# Fitting an antibody to a streptococcal phage-related protein

How can one antibody cover oily side chains while also satisfying the charges and hydrogen-bonding groups beside them? That is the problem posed by our target, a phage-related protein from Streptococcus, at a site built from helices, a strand and loops. Every structure and binding outcome discussed here is a computational prediction, not a measurement.

Target sequence: MHTIYFYKDKHGNQPVLDYMKELASLNSKDSRIKLNKLNDYIELLSQQGTRAGEPYIKHLEAEIWELRPLRDRILFVAWIDGSFVLLHHFVKKTQKTPRREIEKAKRELQDLKERGLKDEE

Starting antibody variable domains: VH: QVELVQSGAEVKKPGESLKISCKGSGYPFTFYGIGWVRQAPGKGLEWMGIIWPNDSETRYSPSFQGQVTISADKSISTAYLQWSSLKASDTAMYYCARSKVIVTAATIAYWGQGTLVTVSS VL: DIALTQPASVSGSPGQSITISCTGTSSDVRRWDSVSWYQQHPGKAPKLMIYEVSERPSGVSNRFSGSKSGNTASLTISGLQAEDEADYYCSSSADDNEGVVFGGGTKLTVL

A model of the two together, with the target as the first chain:
Amino acid sequence: MHTIYFYKDKHGNQPVLDYMKELASLNSKDSRIKLNKLNDYIELLSQQGTRAGEPYIKHLEAEIWELRPLRDRILFVAWIDGSFVLLHHFVKKTQKTPRREIEKAKRELQDLKERGLKDEE
Amino acid sequence: QVELVQSGAEVKKPGESLKISCKGSGYPFTFYGIGWVRQAPGKGLEWMGIIWPNDSETRYSPSFQGQVTISADKSISTAYLQWSSLKASDTAMYYCARSKVIVTAATIAYWGQGTLVTVSS
Amino acid sequence: DIALTQPASVSGSPGQSITISCTGTSSDVRRWDSVSWYQQHPGKAPKLMIYEVSERPSGVSNRFSGSKSGNTASLTISGLQAEDEADYYCSSSADDNEGVVFGGGTKLTVL
Repeated sequence: MHTIYFYKDKHGNQPVLDYMKELASLNSKDSRIKLNKLNDYIELLSQQGTRAGEPYIKHLEAEIWELRPLRDRILFVAWIDGSFVLLHHFVKKTQKTPRREIEKAKRELQDLKERGLKDEE
Repeated sequence: QVELVQSGAEVKKPGESLKISCKGSGYPFTFYGIGWVRQAPGKGLEWMGIIWPNDSETRYSPSFQGQVTISADKSISTAYLQWSSLKASDTAMYYCARSKVIVTAATIAYWGQGTLVTVSS
Repeated sequence: DIALTQPASVSGSPGQSITISCTGTSSDVRRWDSVSWYQQHPGKAPKLMIYEVSERPSGVSNRFSGSKSGNTASLTISGLQAEDEADYYCSSSADDNEGVVFGGGTKLTVL
């Protein structure tokens, strides 16, 4: 069992968790399908770690990994004691993960390294 | 696998206190809400309320507000349902229940085995 | 809060199809996209059979299906078997997904 954390930026925003809360509040058929699939993939990551492999999980570069529920993409990193930190989401528009999303994840990882998991509940 | 194990059956007199437990395993305990459901003998299911163990936020159904206390100890992955003064009408089966999704309690995916509470003079 | 009405009982013979209805008082059609169904055998905990109106959890037979029309959700059991004899509860979300509202339950008898 791997602990999963939601990255929190310096303004208190939690991009992945806030997205899931937004899907829940919309309460449409489509948003609930997305929410359930996101939840299933986070559970898969918690249960199997990165060993789940494609098509569920893909290594991108350096420390950056990608969780692939439907058309949503969640960028994440391995963290201490076998844990993972979910950084942010984006919607797939091309076959390859955009460079800007990878660079954003690297900035989030750097921020995480500097500030730690304050209120890592 | 996800498992919710409840404490054993209780036989009590009116006016006595009681605290029953529900231990969760096989999943990240603090991620999911733990709800409580009452079923009086021969009656239907009644939602009592829920706790989110990560921050101890609790919500009670209006019918049960002030009647019971829901709490959790996340260090031992355990939720509790507590009465300060039992009544005969508290005689029922009590189930703990885990939400399907980490941000909402709309659907219950897993149920404990139930704790029978009998309150008689 | 929403109220959910189910028939008190339904019955069927082995091999038949039966349908259990769940009718709500809310006019907000979006709340009817979150209906769940639970099966409960005597002395046992409930089991999730259908969620999100028509989705089956892993391990639930495809004999169980769900649908809705207007403010009525339906659970259909095809190829009825003796083991299907149980109580069935529908549910919908309560206040902003902060809880659950259950229907009154339907006793299914297999004759």

Numbering runs sequentially along each chain, rather than by an antibody scheme. Each variant is made from, and compared with, the current lead, the best design up to that point.

## 1. Light-chain S34R

Q: What happens when a small serine in CDR-L1 becomes arginine?

A: Predicted binding is stronger, and this variant becomes the current lead. Light-chain Ser34 rests against target Arg32, whereas arginine hydrogen-bonds to the target backbone at Ala24 and Leu26. Light-chain Glu52 also gains a hydrogen bond to target Asn36, while heavy-chain Lys100 loses its bonds to target Asn36 and Asn39. Arginine's long reach to the backbone probably outweighs the losses.

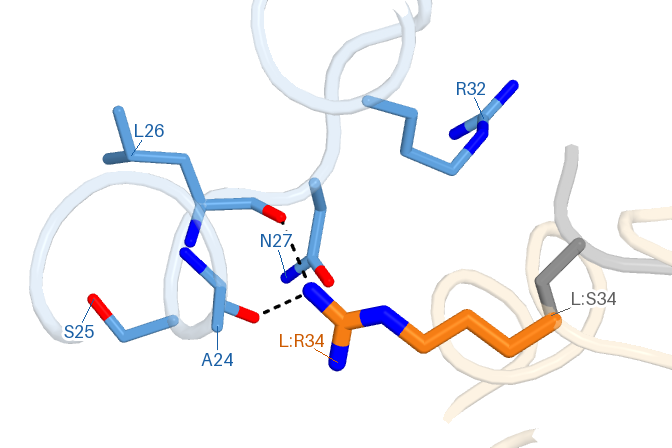
Light-chain S34R, with the old side chain gray, the new one orange, and target residues including Ala24, Leu26 and Arg32 blue. These views use one predicted model apiece and draw its polar contacts as dashes; the description keeps to bonds found in a majority of the models.

## 2. Light-chain R34E

Q: What if the same position carries a negative charge?

A: Computed binding goes down, so arginine stays. Glutamate forms a salt bridge with target Arg32 but cannot donate hydrogen bonds to the backbone of target Ala24 and Leu26. Those bonds appear to be worth more here than a charge pair.

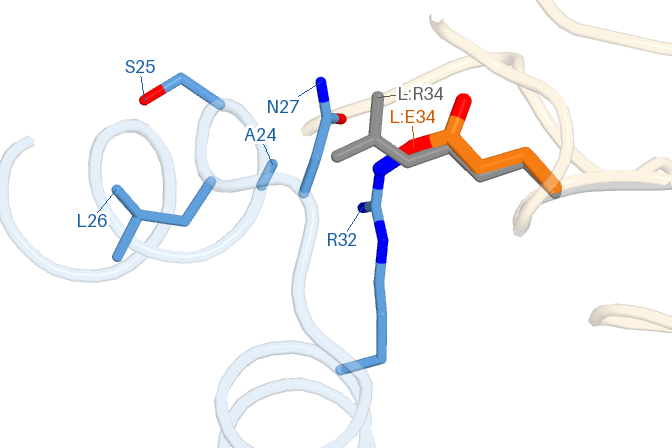
Light-chain R34E beside target Ala24, Leu26 and Arg32.

## 3. Light-chain E52A

Q: How does trimming this CDR-L2 glutamate to alanine play out?

A: The modelled interaction gets much weaker. Light-chain Glu52 lies against target Arg32, forms a salt bridge with it and hydrogen-bonds to target Asn36. Alanine lacks that chemistry, and the antibody can no longer be placed reliably.

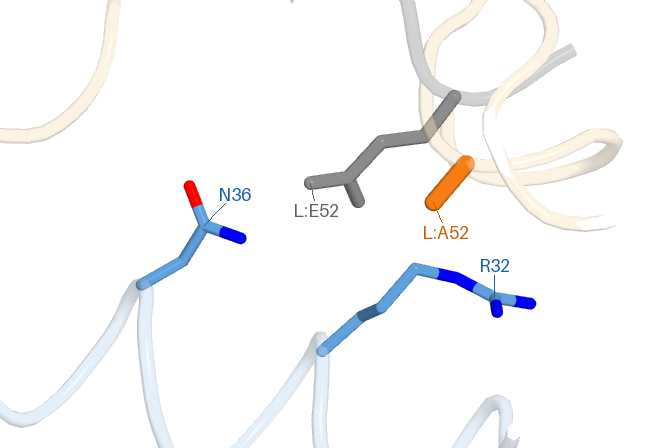
Light-chain E52A with target Arg32 and Asn36.

## 4. Light-chain E52R

Q: And if that glutamate becomes arginine?

A: Predicted binding is far weaker, with no dependable bound structure. A positive side chain replaces the salt-bridge partner of target Arg32, so repulsion is a plausible cause.

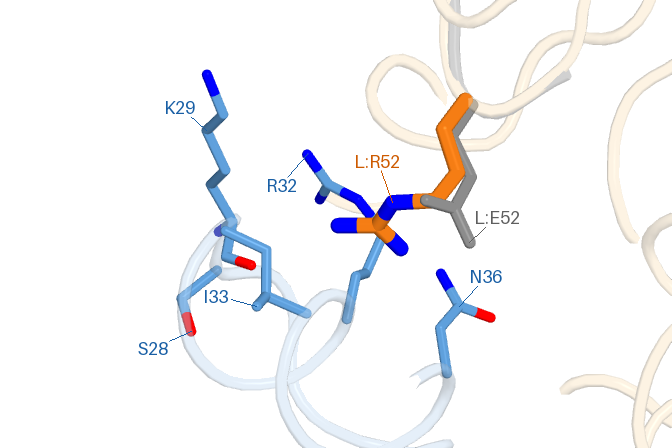
Light-chain E52R, laid onto the earlier design's pose, near target Lys29, Arg32 and Asn36.

## 5. Heavy-chain F31E

Q: What does glutamate do in place of this CDR-H1 phenylalanine?

A: Computed binding drops sharply. Heavy-chain Phe31 sits against target Ile4 and Ile42, a hydrophobic patch where burying a charge is likely to be costly. The variant's own contacts are too uncertain to read.

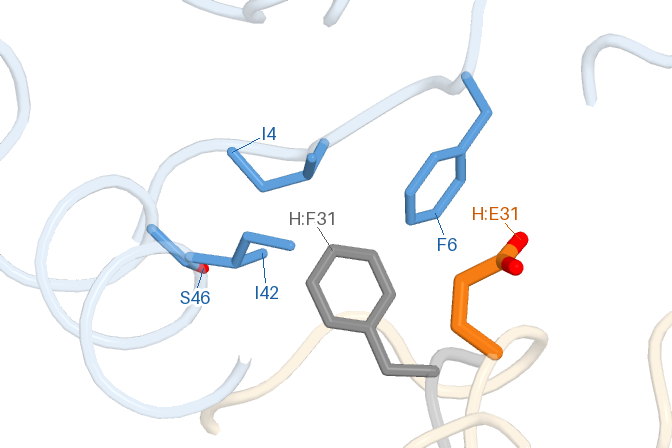
Heavy-chain F31E among target Ile4, Phe6 and Ile42.

## 6. Heavy-chain V101T

Q: In CDR-H3, what follows from exchanging valine for threonine?

A: The modelled interaction becomes far weaker, and no convincing complex emerges. Heavy-chain Val101 touches target Leu35. Threonine has a similar shape but swaps a methyl for a hydroxyl, which may lack a partner in these surroundings.

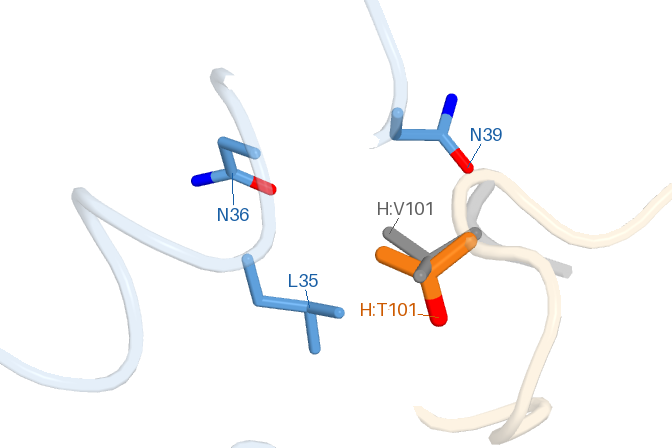
Heavy-chain V101T with target Leu35, Asn36 and Asn39.

## 7. Heavy-chain V103P

Q: Further along CDR-H3, how does proline compare with valine?

A: Predicted binding is much weaker. Heavy-chain Val103 nestles against target Met20, Lys21 and Leu35. Proline restricts the backbone and might reshape the loop, though the variant has no trustworthy bound structure to confirm this.

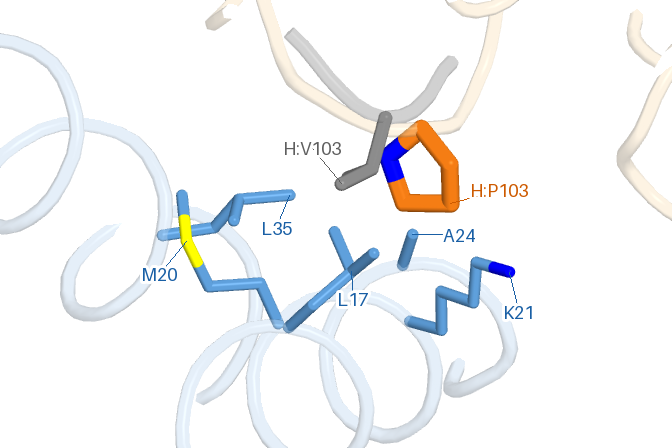
Heavy-chain V103P near target Met20, Lys21 and Leu35.

## 8. Heavy-chain V103Y

Q: What about tyrosine at that position?

A: Computed binding falls steeply, and the antibody's placement becomes uncertain. Tyrosine may be too large for the space valine occupies against target Met20, Lys21 and Leu35.

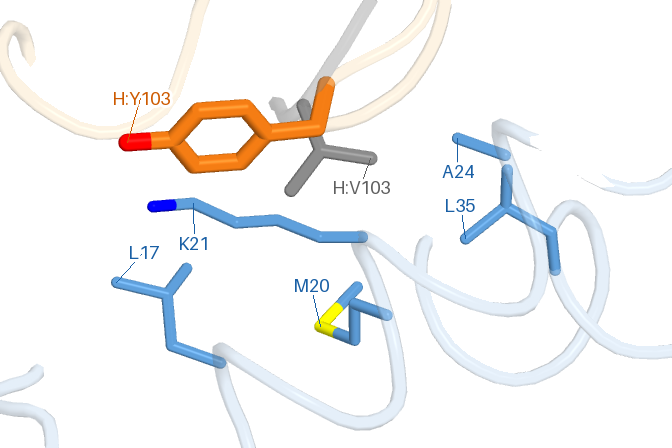
Heavy-chain V103Y near target Met20, Lys21 and Leu35.

## 9. Light-chain E52W

Q: Back in CDR-L2, how does tryptophan fare in place of glutamate?

A: The modelled interaction gets weaker, so glutamate remains. The ring lies against target Arg32, Leu35 and Asn36, but the salt bridge and hydrogen bond disappear. This packing may partly compensate, which would explain a smaller loss than with alanine or arginine.

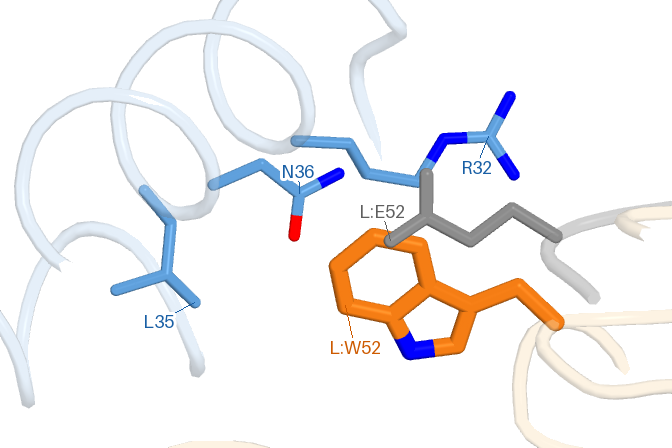
Light-chain E52W with target Arg32, Leu35 and Asn36.

## 10. Heavy-chain P28L+V103H

Q: What comes of pairing leucine in CDR-H1 with histidine in CDR-H3?

A: Predicted binding is about the same, and neither change is kept. Heavy-chain position 28 trades contact with target Met1 for Ile4 and Ser46. Heavy-chain His103 still touches target Lys21 but leaves Met20 and Leu35. Both changes could be neutral, or one could offset the other.

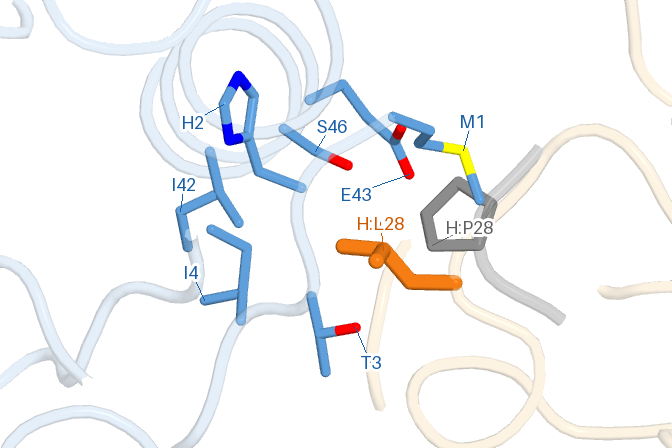
Heavy-chain P28L with target Met1, Ile4 and Ser46.

## 11. Heavy-chain P28S

Q: Suppose that CDR-H1 proline becomes serine instead?

A: Computed binding goes up, and the current lead now carries this change alongside light-chain S34R. Proline touches target Met1, whereas serine hydrogen-bonds to target Ser46. Heavy-chain Phe31 also gains contact with target Phe6, and heavy-chain Ile102 with target Asn39. A small polar residue may help the loop settle against the site.

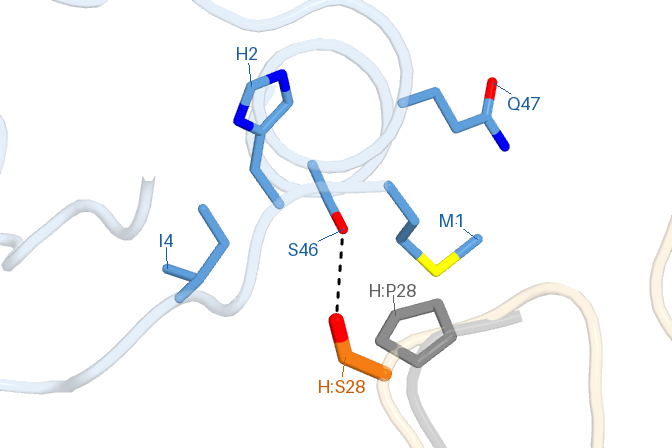
Heavy-chain P28S beside target Met1, Ile4 and Ser46.

## 12. Heavy-chain Y32E

Q: What is the effect of turning this CDR-H1 tyrosine into glutamate?

A: Predicted binding is far weaker. Heavy-chain Tyr32 hydrogen-bonds to target Asn39 and Glu43 and leans against the latter. Glutamate gives up those contacts and puts a negative charge near target Glu43, where it is probably repelled.

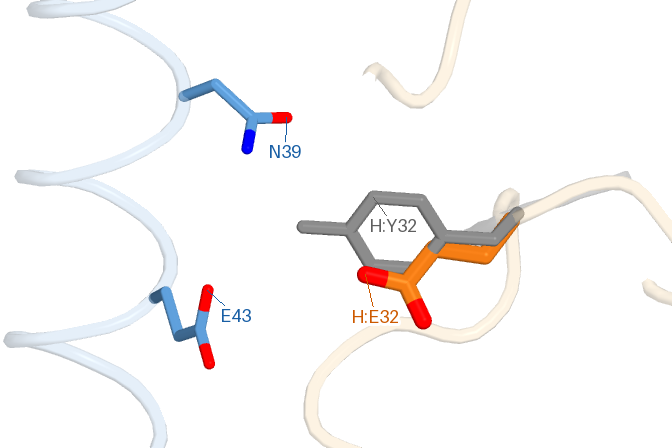
Heavy-chain Y32E with target Asn39 and Glu43.

## 13. Heavy-chain F31L+N54W

Q: How do leucine in CDR-H1 and tryptophan in CDR-H2 fare together?

A: The modelled interaction gets much stronger, and both changes enter the current lead. Heavy-chain Leu31 keeps phenylalanine's contacts with target Ile4, Phe6 and Ile42. Heavy-chain Trp54 reaches target Phe6 and Leu17, where asparagine has no lasting contact. Heavy-chain Ser28 and Thr30 also gain hydrogen bonds to the backbone of target Ile4. Fuller coverage of the hydrophobic patch is a likely explanation, but neither change can be credited alone.

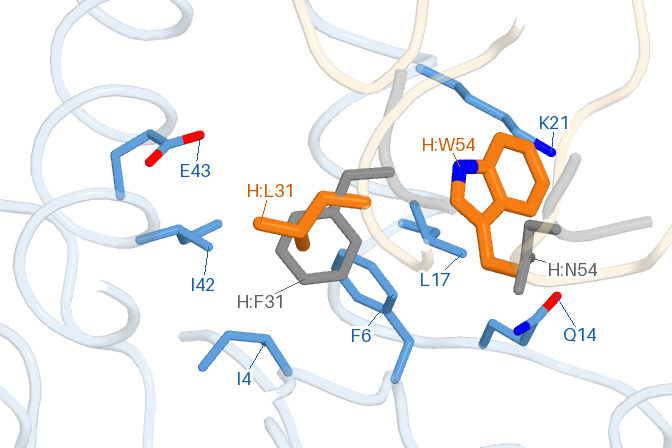
Heavy-chain F31L+N54W around target Ile4, Phe6, Leu17 and Ile42.

## 14. Heavy-chain V101G

Q: What happens when this CDR-H3 valine becomes glycine?

A: Computed binding hardly moves, and valine stays. Glycine gives up the contact with target Leu35 and only grazes target Asn39. Valine's packing therefore seems dispensable in this lead, suggesting that threonine's earlier penalty comes from its hydroxyl, although the backgrounds differ.

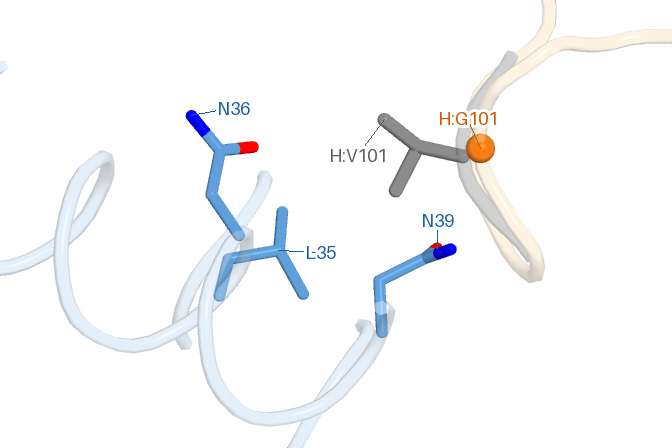
Heavy-chain V101G near target Leu35 and Asn39.

## 15. Heavy-chain T30L+V103Y

Q: What if leucine replaces a CDR-H1 threonine while tyrosine enters CDR-H3?

A: Predicted binding is much weaker. Heavy-chain Leu30 still touches target Tyr5 but loses threonine's contact with target Thr3 and its hydrogen bond to the Ile4 backbone. Heavy-chain Ser28 loses its bond there too. Heavy-chain Tyr103 meets target Leu17 and Lys21 rather than Met20 and Lys21. Tyrosine alone is costly in variant 8, so the share due to T30L is unclear.

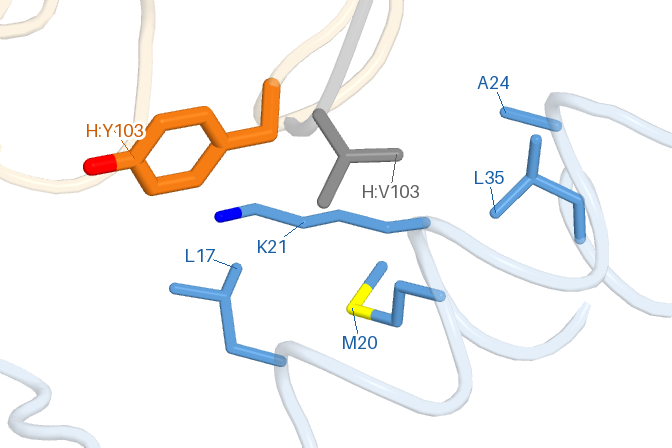
Heavy-chain V103Y with target Leu17, Met20 and Lys21.

## 16. Heavy-chain Y32R

Q: How does arginine compare with tyrosine at this CDR-H1 position?

A: Computed binding goes down sharply. Arginine forms a salt bridge with target Glu43, but tyrosine's packing there and its hydrogen bond to target Asn39 are lost. Since either charge fares badly, this position seems to favor a neutral ring bearing a hydroxyl.

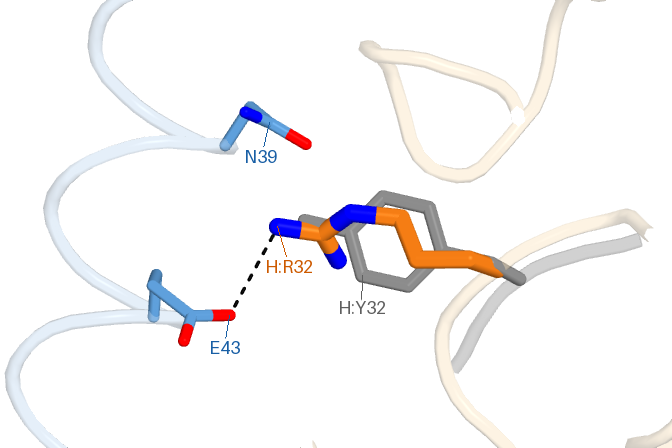
Heavy-chain Y32R beside target Asn39 and Glu43.

## 17. Heavy-chain S56N

Q: What does exchanging serine for asparagine do in CDR-H2?

A: The modelled interaction is essentially unchanged, and serine is retained. Neither side chain touches the target consistently, which probably explains the indifference.

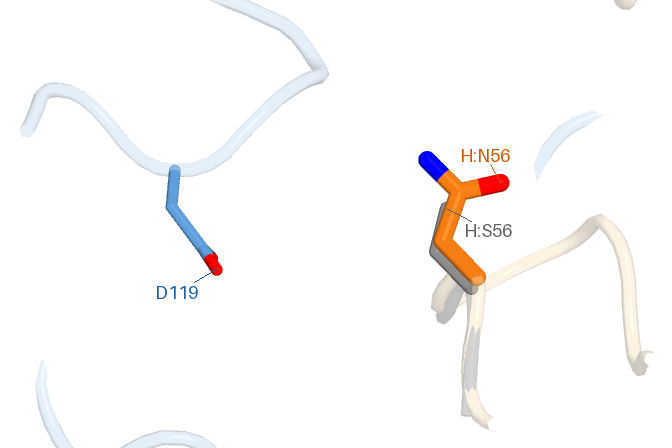
Heavy-chain S56N with target Asp119.

## What this target wants from a binder

The best design overall is variant 13, carrying light-chain S34R and heavy-chain P28S+F31L+N54W. Its predicted binding is far stronger than the starting antibody's, and its interface is modelled with confidence.

Its sequence: VH: QVELVQSGAEVKKPGESLKISCKGSGYSFTLYGIGWVRQAPGKGLEWMGIIWPWDSETRYSPSFQGQVTISADKSISTAYLQWSSLKASDTAMYYCARSKVIVTAATIAYWGQGTLVTVSS VL: DIALTQPASVSGSPGQSITISCTGTSSDVRRWDRVSWYQQHPGKAPKLMIYEVSERPSGVSNRFSGSKSGNTASLTISGLQAEDEADYYCSSSADDNEGVVFGGGTKLTVL

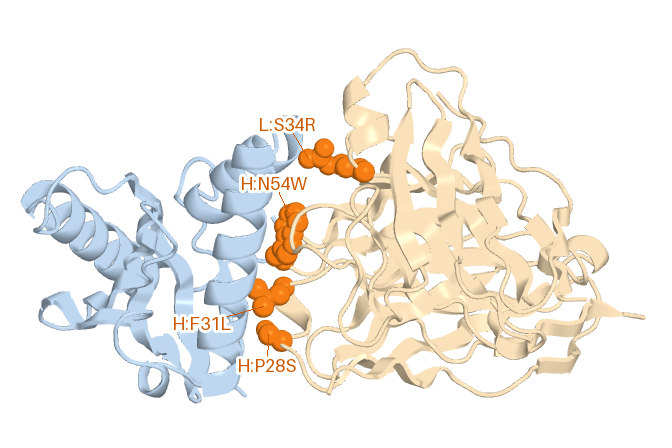
The whole final complex, with the target pale blue, the antibody pale orange and side chains that differ from the start as orange spheres.

The predictions favor hydrophobic side chains over target Ile4, Phe6, Leu17, Met20 and Ile42, supplied by heavy-chain Leu31, Trp54, Ile102 and Val103. Beside that patch, they favor hydrogen bonding: small hydroxyl-bearing residues at heavy-chain positions 28 and 30 for the backbone of target Ile4, and heavy-chain Tyr32 for target Asn39 and Glu43. The roles of heavy-chain Thr30 and Ile102 rest on contacts, since no variant isolates them.

On the light chain, the preferred residues are Glu52, paired with target Arg32, and Arg34, which reaches the target backbone despite the like charge nearby.

The predictions argue against glutamate at heavy-chain position 31, either charge at 32, threonine at 101, and proline or tyrosine at 103, as well as against giving up light-chain Glu52. They also discourage trading established hydrogen bonds for a new salt bridge here: light-chain R34E and heavy-chain Y32R each make that trade, and each lowers computed binding.